# Mutating a minibinder against PqqD

The starting design was a 93-residue minibinder against pyrroloquinoline quinone biosynthesis protein PqqD from the Terrabacteria group. All structures and binding outcomes here were computed predictions, not experimental measurements.

Target sequence: MGWTRSSTPRLARGVRLRWDPGRGRHLLLLPERVVVLNETAGAILELCDGERPVSDVVREMEARYGARGIESDVLEFLERMNEEGWIT

Starting design: QKYFKKKSKKSALPFNAIEIEARPNLKNGLYDIFVREITSGGKEEERPLAKDLTKEQVEIFFEAFLGNEEPNEEKFRELIFKVKKKAKKKKKR

Folding the sequences together gives this model.
């Protein structure tokens, strides 16, 4: 029941991702709640469109940030976002 | 053979998220605002930013917050003070 490289994460119902140009950050908007994301969190969640597998999310993040071996970091992030109820 | 140390347990993609939540206080029908930080390697720390706001004050707070404020305690306190002051003026009428 865990997240895998073939999972296709998406924002949970009622959660919206918005770019805030004033802060230069993405925000999650929920009822009576706002979440300010750092660049890494925002970039990953922007790729969570319900059709892109985690393996493609990892590949995109590796290319964007010049990183290697980040699959476990991405999976851990997604597990944490799922625990918060922000993705499914 | 070249020696190559494995990376430490530090995340290669450290993330954080700062959640600001308005939560109803069941005892009085008003709202308290809490802040919590979520990090790749840290524990969550929830702490109160404001107490006893009306729903209108909460809406004004989030509208002002979404404008351009970085989340920091000094700016939150100033905003809360302004929101409470503004609501009192409306009630006088």
């Amino acid at each position: 029941m865990g997240w895998t490289r073939s999972s296709t994460p998406r924002l949970a119902r009622g959660v919206r991702l918005r770019w805030d140009p004033g802060r230069g950050r993405h925000l999650l908007l929920l009822p009576e709640r706002v979440v300010v994301l750092n660049e890494t969190a925002g970039a990953i969640l922007e790729l969570c469109d319900g059709e892109r597998p985690v393996s493609d999310v990892v590949r995109e993040m590796e290319a964007r940030y010049g990183a290697r071996g980040i699959e476990s970091d991405v999976l851990e992030f997604l597990e944490r976002m799922n625990e918060e109820g922000w993705i499914t | 053979q070249k020696y190559f140390k494995k990376k430490s347990k530090k995340s290669a993609l450290p993330f954080n998220a700062i959640e600001i939540e308005a939560r109803p206080n069941l005892k009085n029908g008003l709202y308290d605002i809490f802040v919590r930080e979520i990090t790749s390697g840290g524990k969550e720390e929830e702490r109160p930013l404001a107490k006893d706001l009306t729903k209108e004050q909460v809406e004004i707070f989030f509208e002002a917050f979404l404008g351009n404020e970085e989340p920091n305690e000094e700016k939150f306190r100033e905003l809360i003070f302004k929101v409470k002051k503004k609501a009192k003026k409306k009630k006088k009428r």

The binder's first strand paired, backbone to backbone, with target Glu32, Val34 and Val36. The preceding loop set binder Leu13 and Phe15 against the target's helices, and the second strand passed target Arg80 and Glu84. From the binder's first helix, Phe62, Phe65 and Leu66 gathered around target Val34.

## The helix face and the leading loop

The first design changed binder Phe65 to Asp and Leu66 to Asp, and predicted affinity decreased. Asp65 formed a salt bridge with target Arg23, but both helix positions lost their packing against target Val34, and the binder shifted. The charge pair probably could not replace that nonpolar contact, though neither mutation was tested alone. The starting design remained the parent sequence, the base for further mutations.

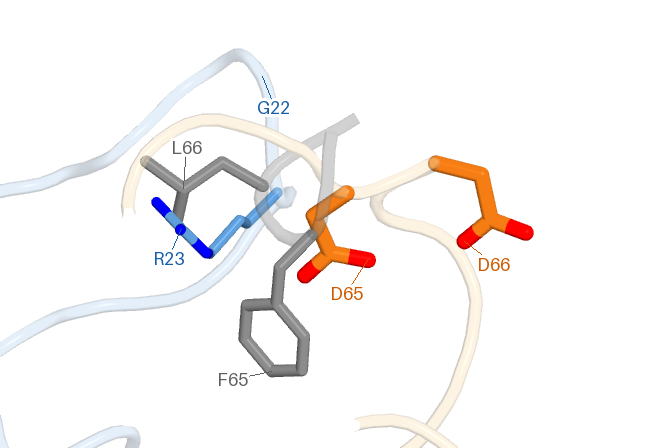
Phe65 to Asp and Leu66 to Asp near target Gly22 and Arg23, with the old binder overlaid on the new pose, old side chains gray, new ones orange and target residues blue. Each close-up shows one of several predicted models, with close polar atoms joined by dashes; the text follows the consensus of the predictions, so the two can differ.

Mutating Leu13 to Lys in the binder's loop and Arg36 to Leu in its second strand was predicted to be damaging. Leu13 had nestled among target Thr40, Met61, Tyr65 and Ile70, a largely nonpolar patch where lysine found no lasting contact. Binder Leu36 gave up the salt bridge to target Glu84, and binder Glu44 lost its own to target Arg80. Any of these losses could have contributed, and the pair was dropped.

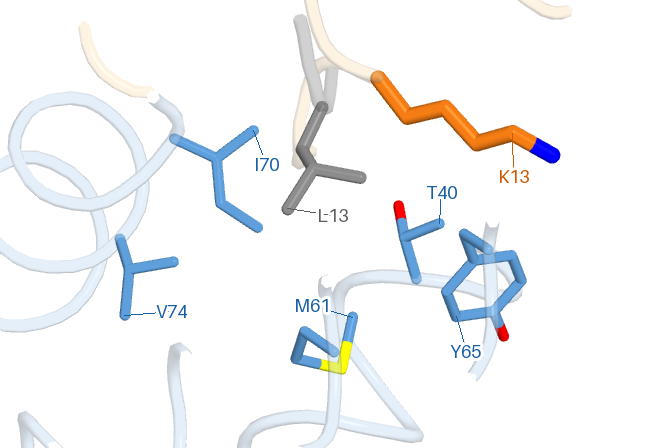
Leu13 to Lys beside target Thr40, Met61, Tyr65 and Ile70.

## The paired strand and its surroundings

With binder Ile18 to Phe and Ile20 to Trp, predicted binding was about the same. Both strand positions kept their backbone hydrogen bonds, and Trp20 added packing against target Val36. There appeared to be room for aromatic rings but no clear benefit, so neither was kept.

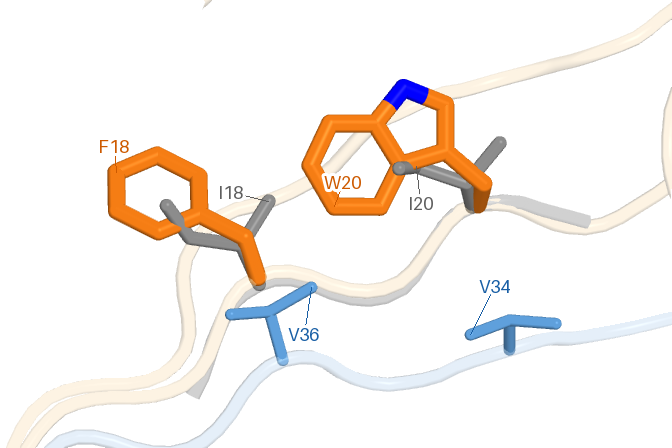
Ile18 to Phe and Ile20 to Trp with target Val34 and Val36.

When Phe62 was mutated to Asp in the binder's helix, the modelled interface deteriorated. The ring had rested on target Glu32 and Val34, whereas aspartate held no steady contact, and binder Leu66 also lost touch with Val34. A short acid likely suited neither the valine nor the like-charged glutamate. The parent sequence stood.

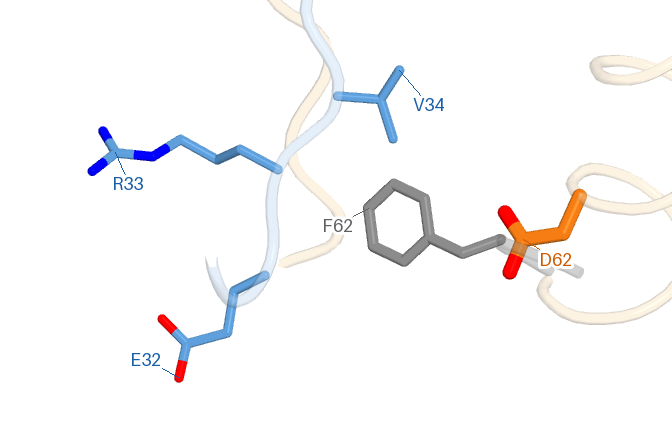
Phe62 to Asp beside target Glu32, Arg33 and Val34.

Binder Ile20 to Asp made predicted binding far weaker and was discarded. Isoleucine had shared a backbone hydrogen bond with target Val34, but the mutant could not be placed reliably, leaving no new contacts to interpret. Since tryptophan was tolerated here, the position probably needed a hydrophobic residue suited to a strand. Aspartate is costly to bury and forms strands poorly.

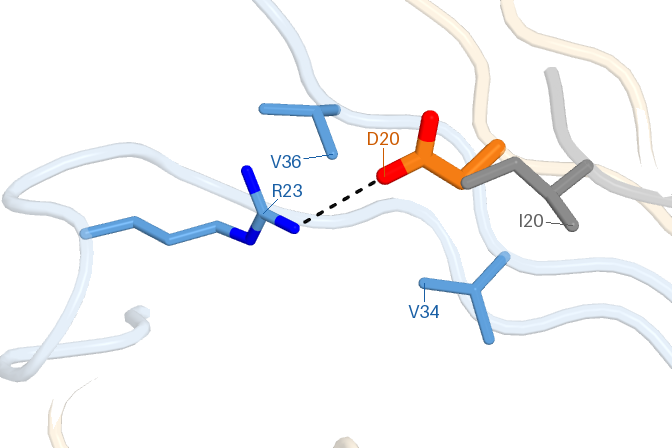
Ile20 to Asp with target Arg23, Val34 and Val36.

The next design combined binder Ile18 to Leu with Glu19 to Val, and predicted affinity increased. Leu18 preserved the backbone bond to target Val36. Val19 lay against target Arg33, Val35 and Trp86 as glutamate had, shedding both a salt bridge to Arg33 and a like-charge approach to target Glu84. Valine favors strands and may have better suited this partly nonpolar site, but the mutations were not separated. Both entered the parent sequence.

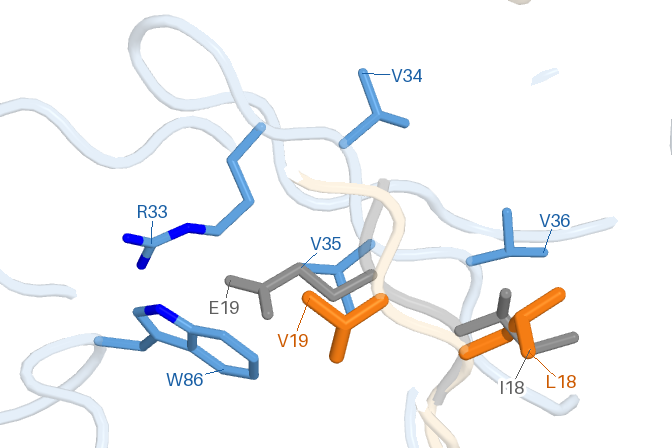
Ile18 to Leu and Glu19 to Val along target Arg33 through Val36, with Trp86.

## The flanking loops

Pro71 to Asp, in the loop after the binder's first helix, was predicted to be advantageous. Proline had leaned on target Arg23, and aspartate kept that contact while adding a salt bridge. Unlike the earlier design containing Asp65, this one paired with the arginine without removing hydrophobic helix residues, which may explain the difference. Asp71 was carried forward.

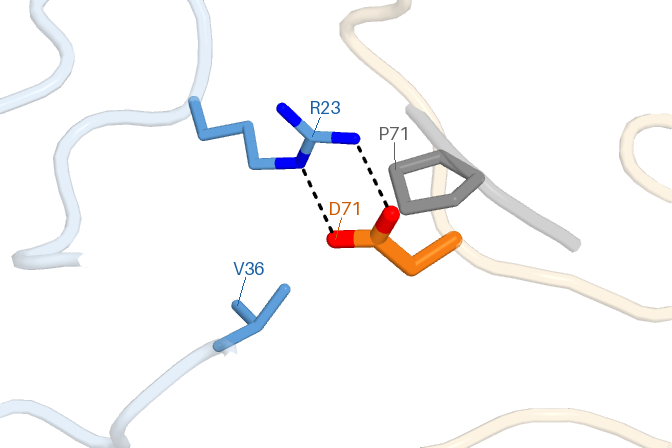
Pro71 to Asp near target Arg23 and Val36.

Binder Lys10 to Ser and Ala12 to Leu together left predicted affinity essentially unchanged. Position 10 had no stable contact either way. Ala12 had only grazed target Ile70, while Leu12 reached target Thr40, Met61, Tyr65 and Ile70. However, binder Leu13 withdrew from target Thr40, Tyr65 and Ala67, suggesting that the loop's leucines merely competed for one patch. The pair was not retained.

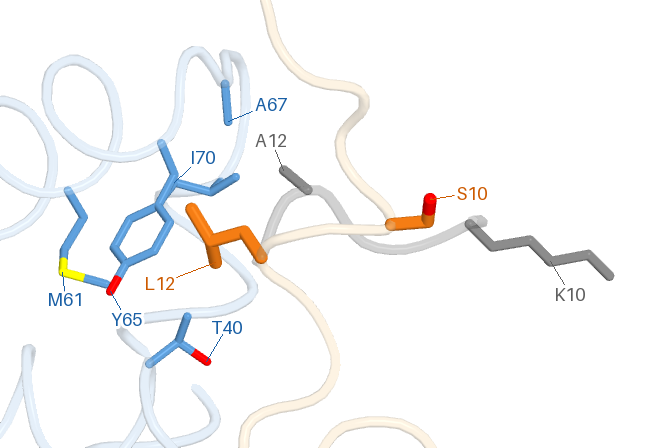
Ala12 to Leu and Lys10 to Ser, with the old binder overlaid on the new pose, and target Thr40, Met61, Tyr65 and Ile70.

In the same loop, Ser11 to Gly with Phe15 to Trp was predicted to be tolerated, without gain. Glycine, like serine, just brushed target Asp73. The larger ring at position 15 stayed on target Thr40, Ala41 and Phe77 but traded Ile44, Asp73 and Val74 for Arg80 and Met81. The exchange seemed roughly even, and the parent sequence was kept.

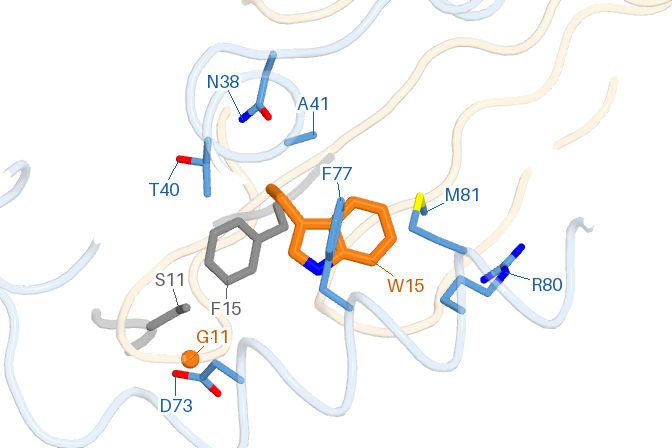
Phe15 to Trp and Ser11 to Gly with target Thr40, Asp73, Phe77, Arg80 and Met81.

Pairing binder Phe15 to Trp with Ala17 to Phe made little difference to predicted binding. Trp15 now hydrogen-bonded to the backbone of target Asp73. On the strand, Ala17 had scarcely reached the target, whereas Phe17 met target Val35, Leu37, Phe77, Arg80, Met81 and Trp86. Losses elsewhere, including the bond from binder Pro14 to target Asn38, may have offset this. Neither mutation was adopted.

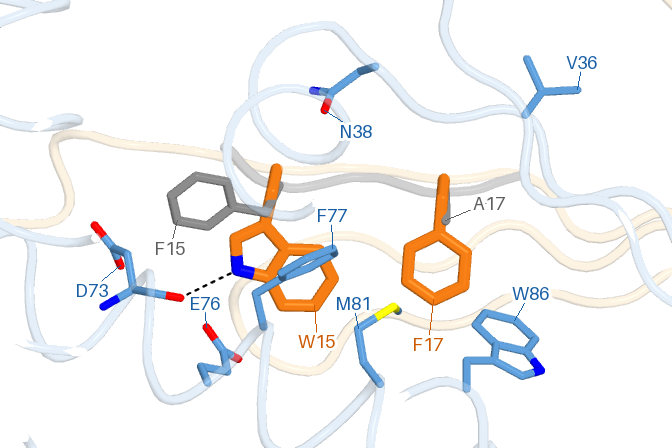
Phe15 to Trp and Ala17 to Phe among target Asn38, Asp73, Phe77, Met81 and Trp86.

Glu69 to Pro, in the loop beyond the binder's first helix, was predicted to be neutral and was set aside. Proline kept glutamate's contact with target Gly22 and also touched Arg23, suggesting that the acid had contributed little.

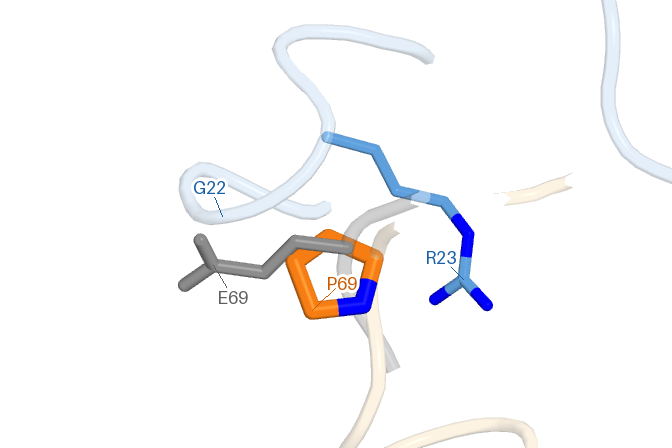
Glu69 to Pro beside target Gly22 and Arg23.

With binder Lys10 to Ser alone, predicted affinity held level. Neither residue engaged the target steadily from this loop position, and lysine stayed.

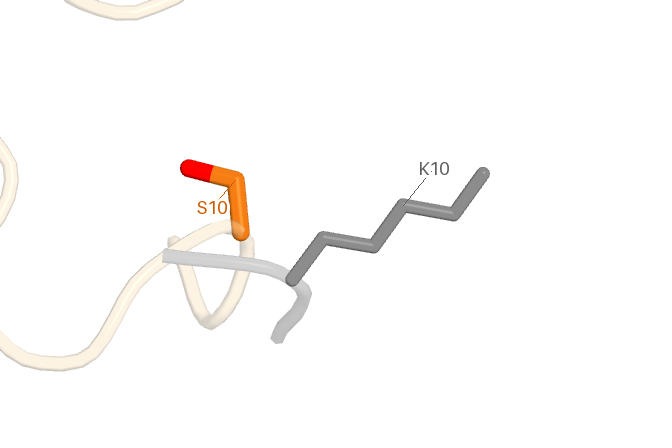
Lys10 to Ser, with no target residue near enough to draw.

Changing binder Asn16 to Gln left the modelled interface about as good as before. Both residues lay against target Asn38 and made the same backbone hydrogen bonds with it, which probably explains why the extra side-chain length mattered little. Asparagine was retained.

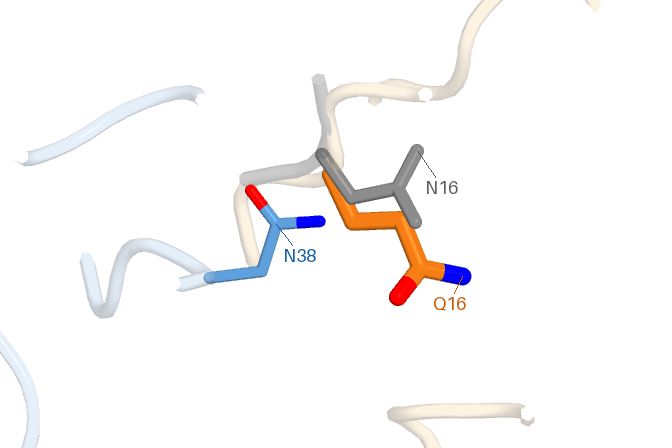
Asn16 to Gln beside target Asn38.

## Both faces of the paired strand

Binder Ala17 to Val produced no clear change in predicted binding. Valine reached target Leu37 and Trp86 more fully than alanine, but binder Phe4 lost contact with target Arg25, Val36 and Leu37. These effects may have cancelled, and the mutation was left out.

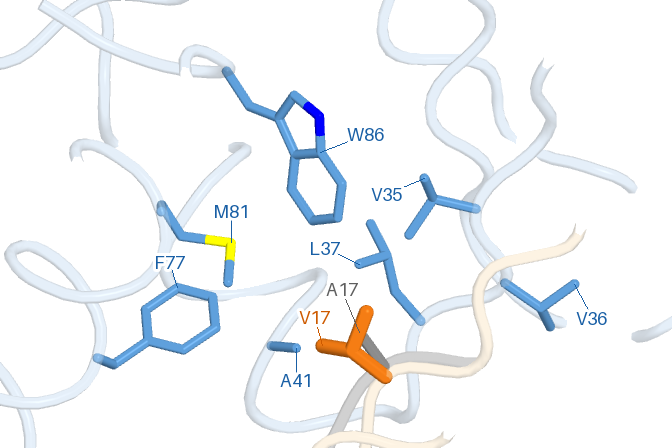
Ala17 to Val with target Val35, Leu37, Phe77 and Trp86.

Binder Phe62 to Asp was tried on the updated parent sequence, and predicted affinity decreased. The helix position lost its packing on target Glu32, Arg33 and Val34 and gained nothing in return. Seeing this in both backgrounds supported a role for the ring, which was kept.

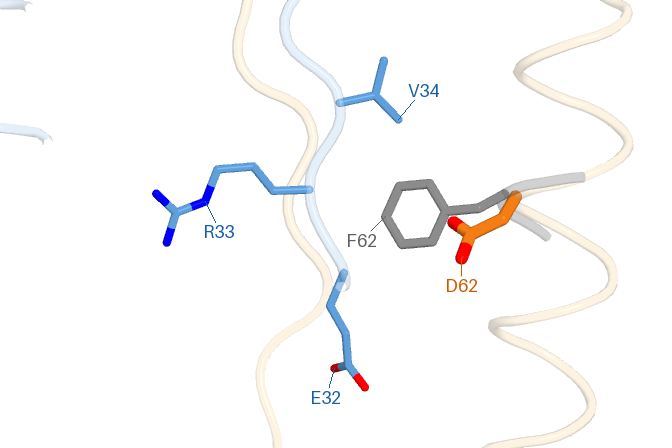
Phe62 to Asp facing target Glu32, Arg33 and Val34.

A design with binder Lys7 to Arg and Ala17 to Phe was predicted to bind much like the parent sequence and was not adopted. Loop position 7 had no persistent contact before or after. Phe17 again spread across the patch around target Leu37, Phe77 and Trp86, while binder Ile38 lost target Glu84 and Trp86. The contacts alone did not explain why so much new packing brought no gain.

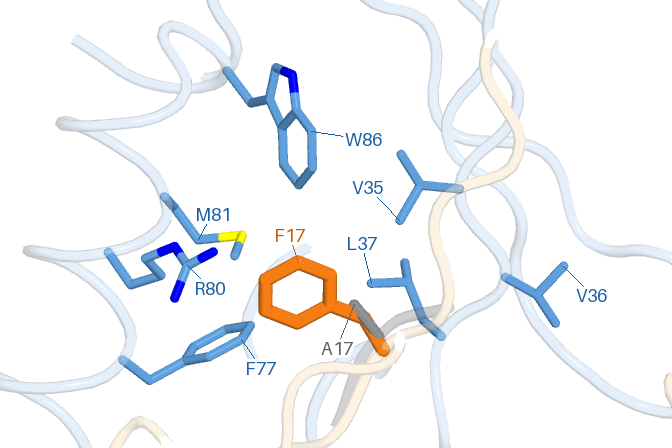
Ala17 to Phe among target Val35, Leu37, Phe77, Arg80, Met81 and Trp86.

## The whole interface

The best design carried Ile18 to Leu, Glu19 to Val and Pro71 to Asp. Its predicted binding was far stronger than that of the starting design, and its interface was modelled with confidence.

Final sequence: QKYFKKKSKKSALPFNALVIEARPNLKNGLYDIFVREITSGGKEEERPLAKDLTKEQVEIFFEAFLGNEEDNEEKFRELIFKVKKKAKKKKKR

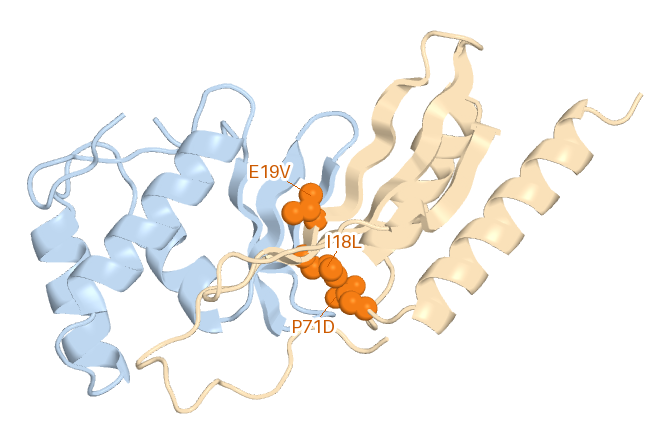
The final complex, with the target pale blue, the binder pale orange and side chains differing from the start as orange spheres.

The predictions favored a binder strand paired along target Glu32 to Val36, with hydrophobic side chains at binder positions 18 to 20 and Glu21 bridging to target Arg33. On one side, the preferred design kept binder Leu13 near target Tyr65 and an aromatic residue at position 15 against target Phe77. On the other, binder Phe62, Phe65 and Leu66 covered target Val34, while an acid at binder position 71 paired with target Arg23.

The predictions disfavored aspartate at binder position 62 and especially 20, as well as the Asp65 and Asp66 pair and the Lys13 and Leu36 pair. Designs with extra bulk at binder positions 12, 15, 17 or 20 offered no clear advantage. Overall, they favored preserving the existing nonpolar contacts and adding complementary charge beside them.